Student: This site mixes charged side chains, nonpolar patches and exposed backbone. How can a nanobody satisfy those polar groups while displacing their water? The target is an RNase III domain-containing protein from Pyricularia, possibly a single domain of it.

Target sequence: MSQAIEGIQTKIGHTFGNQRLCDEALTAAGVTLRMSATSQVHHLDGNAALALIGDGILQIGVGLRSRGLGESKGEASDRLKNIVSNKNLASIFDTAQLGPHVIGNPSQWGAISAKTKATVVEALLGAVYVDAGIEAAFAVMRHLQIE

Starting nanobody: QVQLQESGGGLVQAGGSLTLSCAVSGLISSINMIGWFRQAPGKEREFVAAITTDTDLEYYTDSVKGRFTISRDNAKNTVFLQMNSLKPEDTAVYYCAAARRDKPFGYNLRKSMDYWGQGTQVTVSS

Tutor: We can compare candidates with the baseline, the best design so far, numbering each chain sequentially rather than by an antibody scheme. All structures and binding effects here are computed estimates that only experiments could confirm.

Student: What does I to T at position 28, in the binder's CDR1, do?

Tutor: It is predicted to be neutral. Neither side chain makes lasting contact with the target, and the baseline stays.

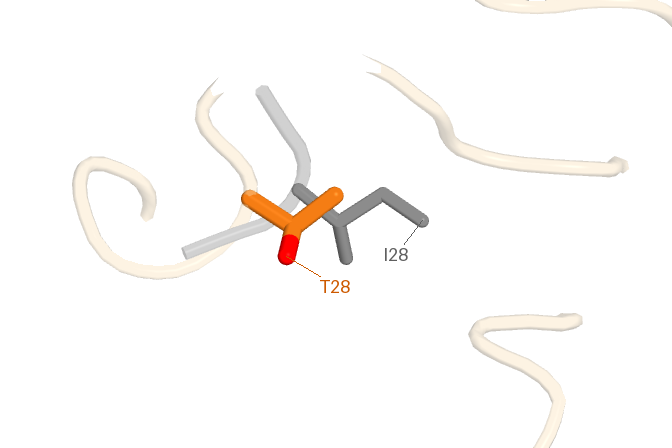
I to T at position 28, with no target residue near enough to draw; close-ups show old side chains gray, new ones orange and target residues blue. Dashes in these pictures mark polar contacts in a single prediction; a bond that most other predictions lack is treated as absent in the text.

Student: And R to Y at position 101, in CDR3?

Tutor: That is predicted to impair binding. R101 has no steady target contact, yet the candidate cannot be placed confidently. The contacts leave this unexplained.

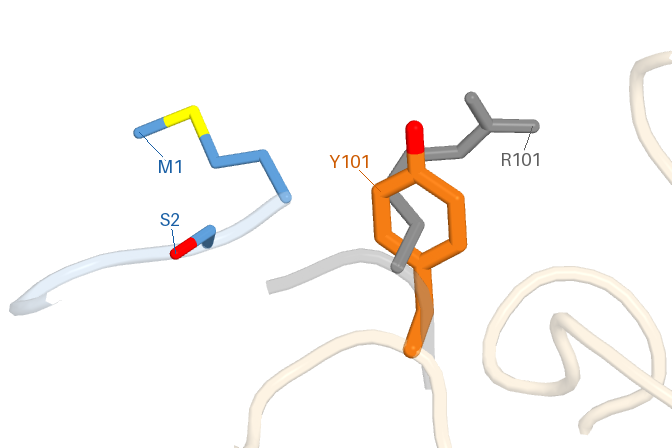
R to Y at position 101, beside target M1 and S2.

Student: What about E to V at position 58, in CDR2?

Tutor: The calculation strongly disfavors it. E58 lies against target R34, pairing backbones and forming a salt bridge. With valine, no reliable pose emerges. Valine could still hydrogen-bond through its backbone, so the missing negative charge is the likelier cause.

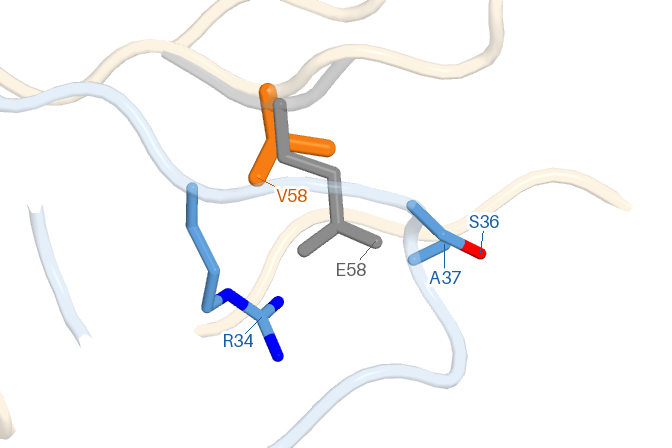
E to V at position 58, with target R34, S36 and A37.

Student: Next door, L to E at position 57?

Tutor: This candidate is predicted to bind far more weakly, and its placement is uncertain. L57 rests on target D23 and M35. Glutamate probably sacrifices nonpolar packing while bringing a negative charge close to D23.

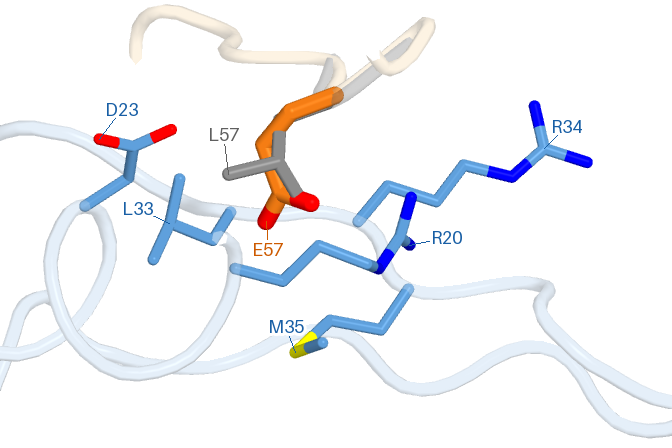
L to E at position 57, overlaid on the baseline pose, near target R20, D23 and M35.

Student: Suppose CDR3 takes G to Q at position 106 and Y to L at position 107?

Tutor: The pair is predicted to be deleterious, with no dependable pose. G106 only grazes target P100 and V102 through G104. Y107 hydrogen-bonds backbone to backbone with target V102 and G104, and packs against them, P106 and I112. Glutamine may crowd the loop, or leucine may cover less surface; the effects cannot be separated.

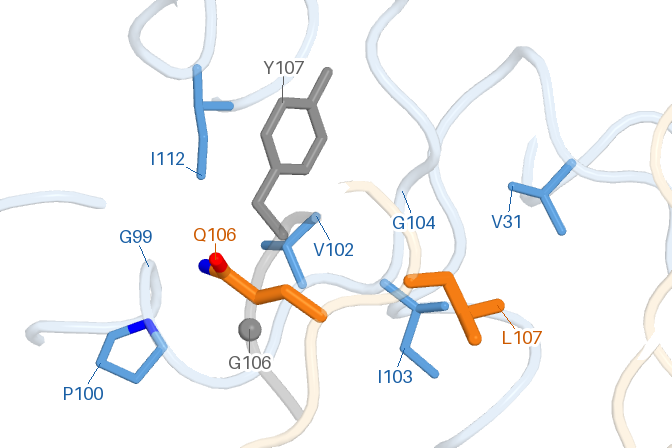
G to Q at position 106 and Y to L at position 107, overlaid on the baseline pose, with target V102, G104 and I112.

Student: And Y to N at position 107 alone?

Tutor: It is predicted to impair binding severely, and the docking becomes uncertain. Asparagine retains the backbone groups, so the broad aromatic ring seems to matter, perhaps by holding them in register with the target loop.

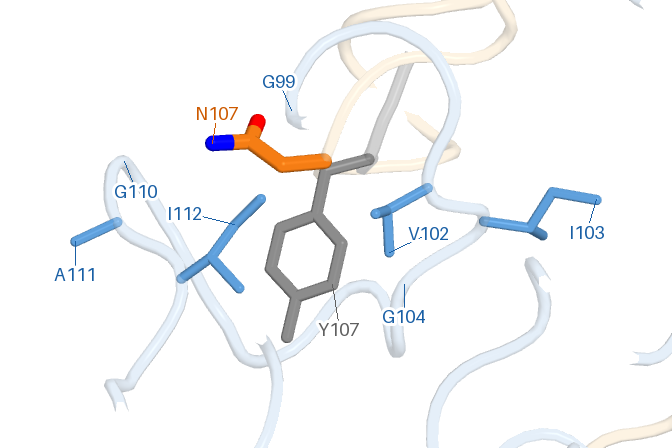
Y to N at position 107, with target V102, G104 and I112.

Student: How does P to R at position 104, in CDR3, fare?

Tutor: The calculation sees little difference, so the baseline stands. Proline touches target P100 and H101; arginine keeps P100 but approaches the like-charged target K11. Meanwhile, binder R110 gains contact with target W109. Gains and losses may cancel.

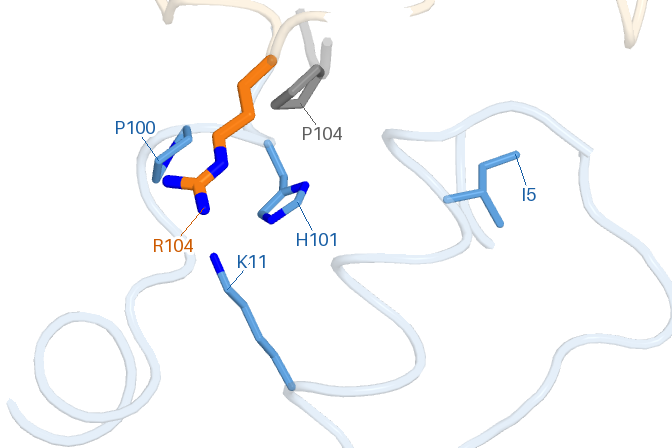
P to R at position 104, with target K11, P100 and H101.

Student: What of T to E at position 55, in CDR2?

Tutor: That is also predicted to be neutral and is not kept. T55 packs against target Q19 and R20 and hydrogen-bonds to R20 and D23, whereas glutamate merely brushes Q19 and R20. Binder P104 also leaves target P100. New contacts from binder E44 to target Q108, and binder K65 to target H43, may compensate.

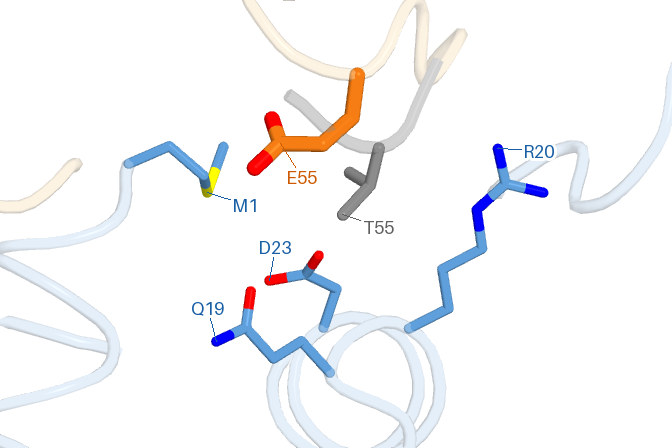
T to E at position 55, with target Q19, R20 and D23.

Student: Consider Y to N at position 59 with N to S at position 108.

Tutor: Together they are strongly disfavored by the calculation, which finds no convincing pose. In CDR2, Y59 spans target T27, V31, L33 and I103; in CDR3, N108 touches target P106. Losing a ring from that largely hydrophobic patch is a plausible cause, but neither change is isolated.

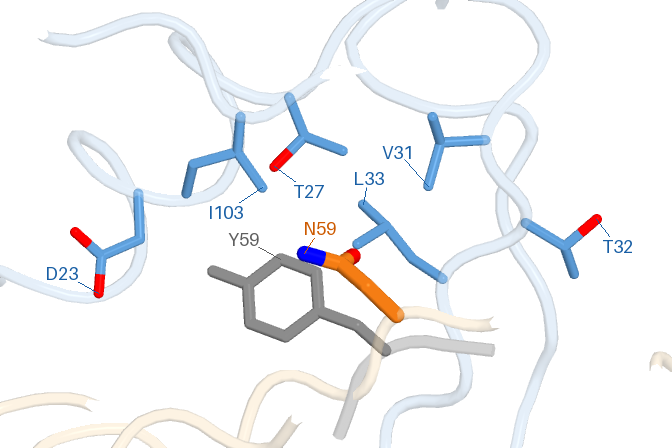
Y to N at position 59, with target T27, V31, L33 and I103.

Student: And A to K at position 99, in CDR3?

Tutor: It is predicted to be beneficial, and this candidate becomes the baseline. Neither residue engages the target steadily, though binder L109 gains packing against target G104. Lysine might influence the loop's shape, but the contacts give no clear explanation.

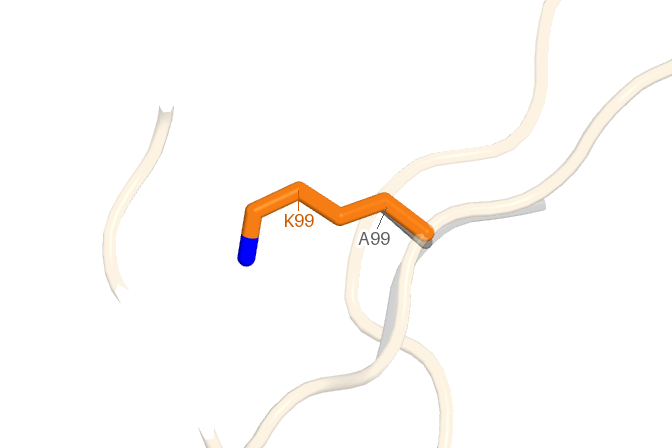
A to K at position 99, with no target residue near enough to draw.

Student: What about L to Y at position 57 with N to D at position 108?

Tutor: Much weaker binding is predicted, without a trustworthy pose. In this baseline, L57 touches target R20, D23 and M35, while N108 touches target P106 and W109. Tyrosine may fit leucine's space poorly, or aspartate may be costly to bury. Either could be responsible.

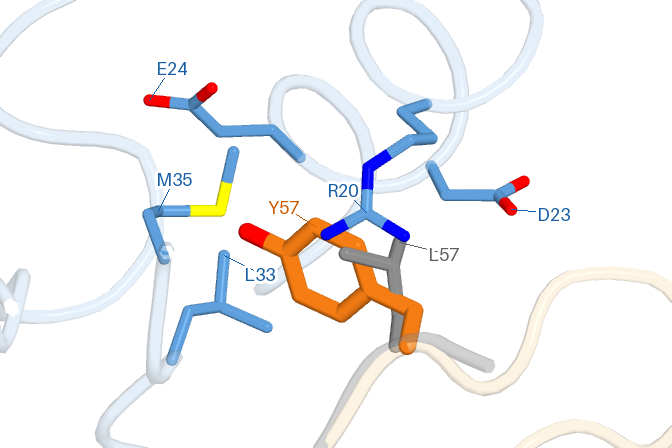
L to Y at position 57, overlaid on the baseline pose, near target R20, D23 and M35.

Student: And F to D at position 105 with Y to I at position 107?

Tutor: This pair is predicted to be highly deleterious, leaving the pose unresolved. F105 normally rests on target I103, and Y107 on the loop around it. Both rings disappear, and a charge may now face a hydrophobic side chain. That fits the earlier results at 107, without establishing what F105 contributes alone.

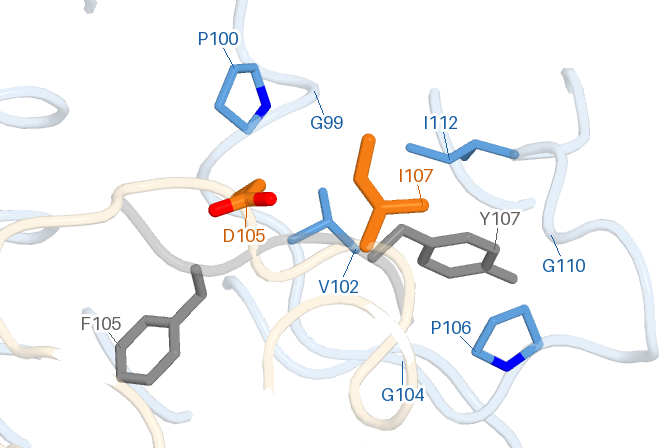
F to D at position 105 and Y to I at position 107, with target P100, V102, G104 and I112.

Student: How about R to H at position 100, in CDR3?

Tutor: The candidate is predicted to bind more weakly. Neither residue holds a target contact, but binder K111 loses its packing against target W109. Arginine may therefore support the loop indirectly.

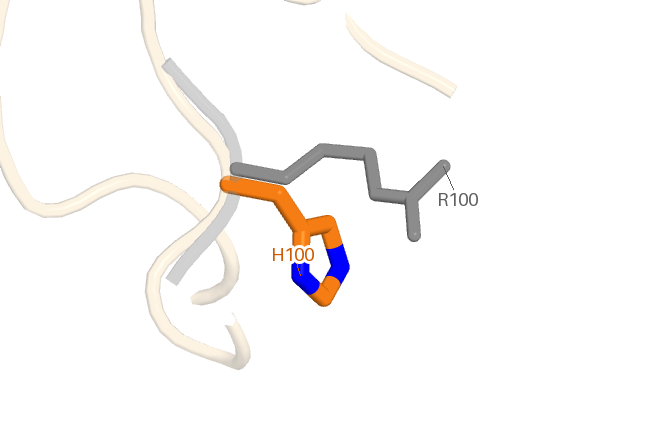
R to H at position 100, with no target residue near enough to draw.

Student: What if I to T at position 28 comes with L to I at position 109, in CDR3?

Tutor: The combination is predicted to improve binding, and both changes enter the baseline. T28 remains away from the target. I109 keeps leucine's backbone hydrogen bond to target G104 but loses its packing on I103 and G104, while binder L57 trades target R20 for L33. The earlier neutral result at 28 hints that I109 matters more, perhaps because its branching steadies the backbone, but I109 is not examined alone.

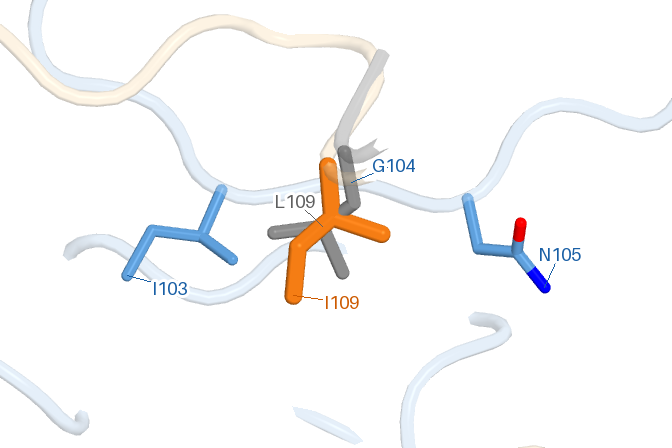
L to I at position 109, with target I103, G104 and N105.

Student: And T to K at position 52, in CDR2?

Tutor: The calculation favors it, so it joins the baseline. Threonine makes no lasting target contact, whereas lysine reaches target D23, packing against it and forming a salt bridge. Binder I109 also gains contact with target I103. Length and complementary charge probably explain the benefit.

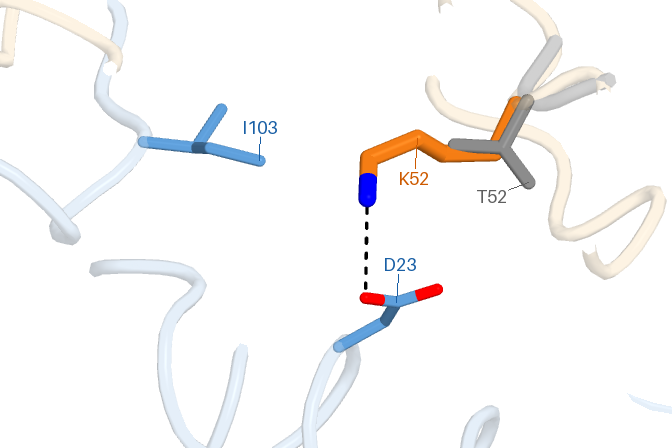
T to K at position 52, with target D23 and I103.

Student: Which design comes out best overall?

Tutor: This one, carrying T28, K52, K99 and I109. It has a confidently modelled interface and is predicted to bind far more tightly than the start.

Final nanobody: QVQLQESGGGLVQAGGSLTLSCAVSGLTSSINMIGWFRQAPGKEREFVAAIKTDTDLEYYTDSVKGRFTISRDNAKNTVFLQMNSLKPEDTAVYYCAAKRRDKPFGYNIRKSMDYWGQGTQVTVSS

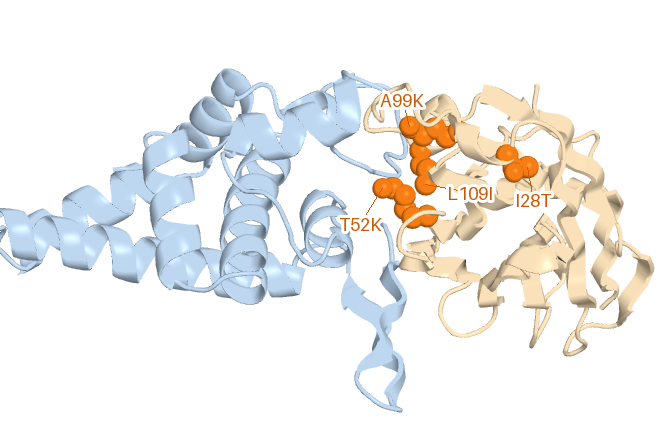
The whole final complex, with the target pale blue, the binder pale orange and side chains that differ from the start as orange spheres.

Student: So what does this target want from a binder?

Tutor: The predictions favor complementary charges in CDR2: lysine at 52 for target D23 and glutamate at 58 for target R34. They favor leucine at 57, and tyrosine at 107 where CDR3 pairs with the target's backbone at V102 and G104. With less direct evidence, they favor aromatic Y59 and F105 and branched I109 around target I103.

They also prefer basic residues at binder positions 99 to 101, despite the lack of steady contacts, while 28, 55 and 104 tolerate the changes examined. They argue against an acid at 57, losing the acid at 58, and replacing the interface's aromatic rings with small polar side chains.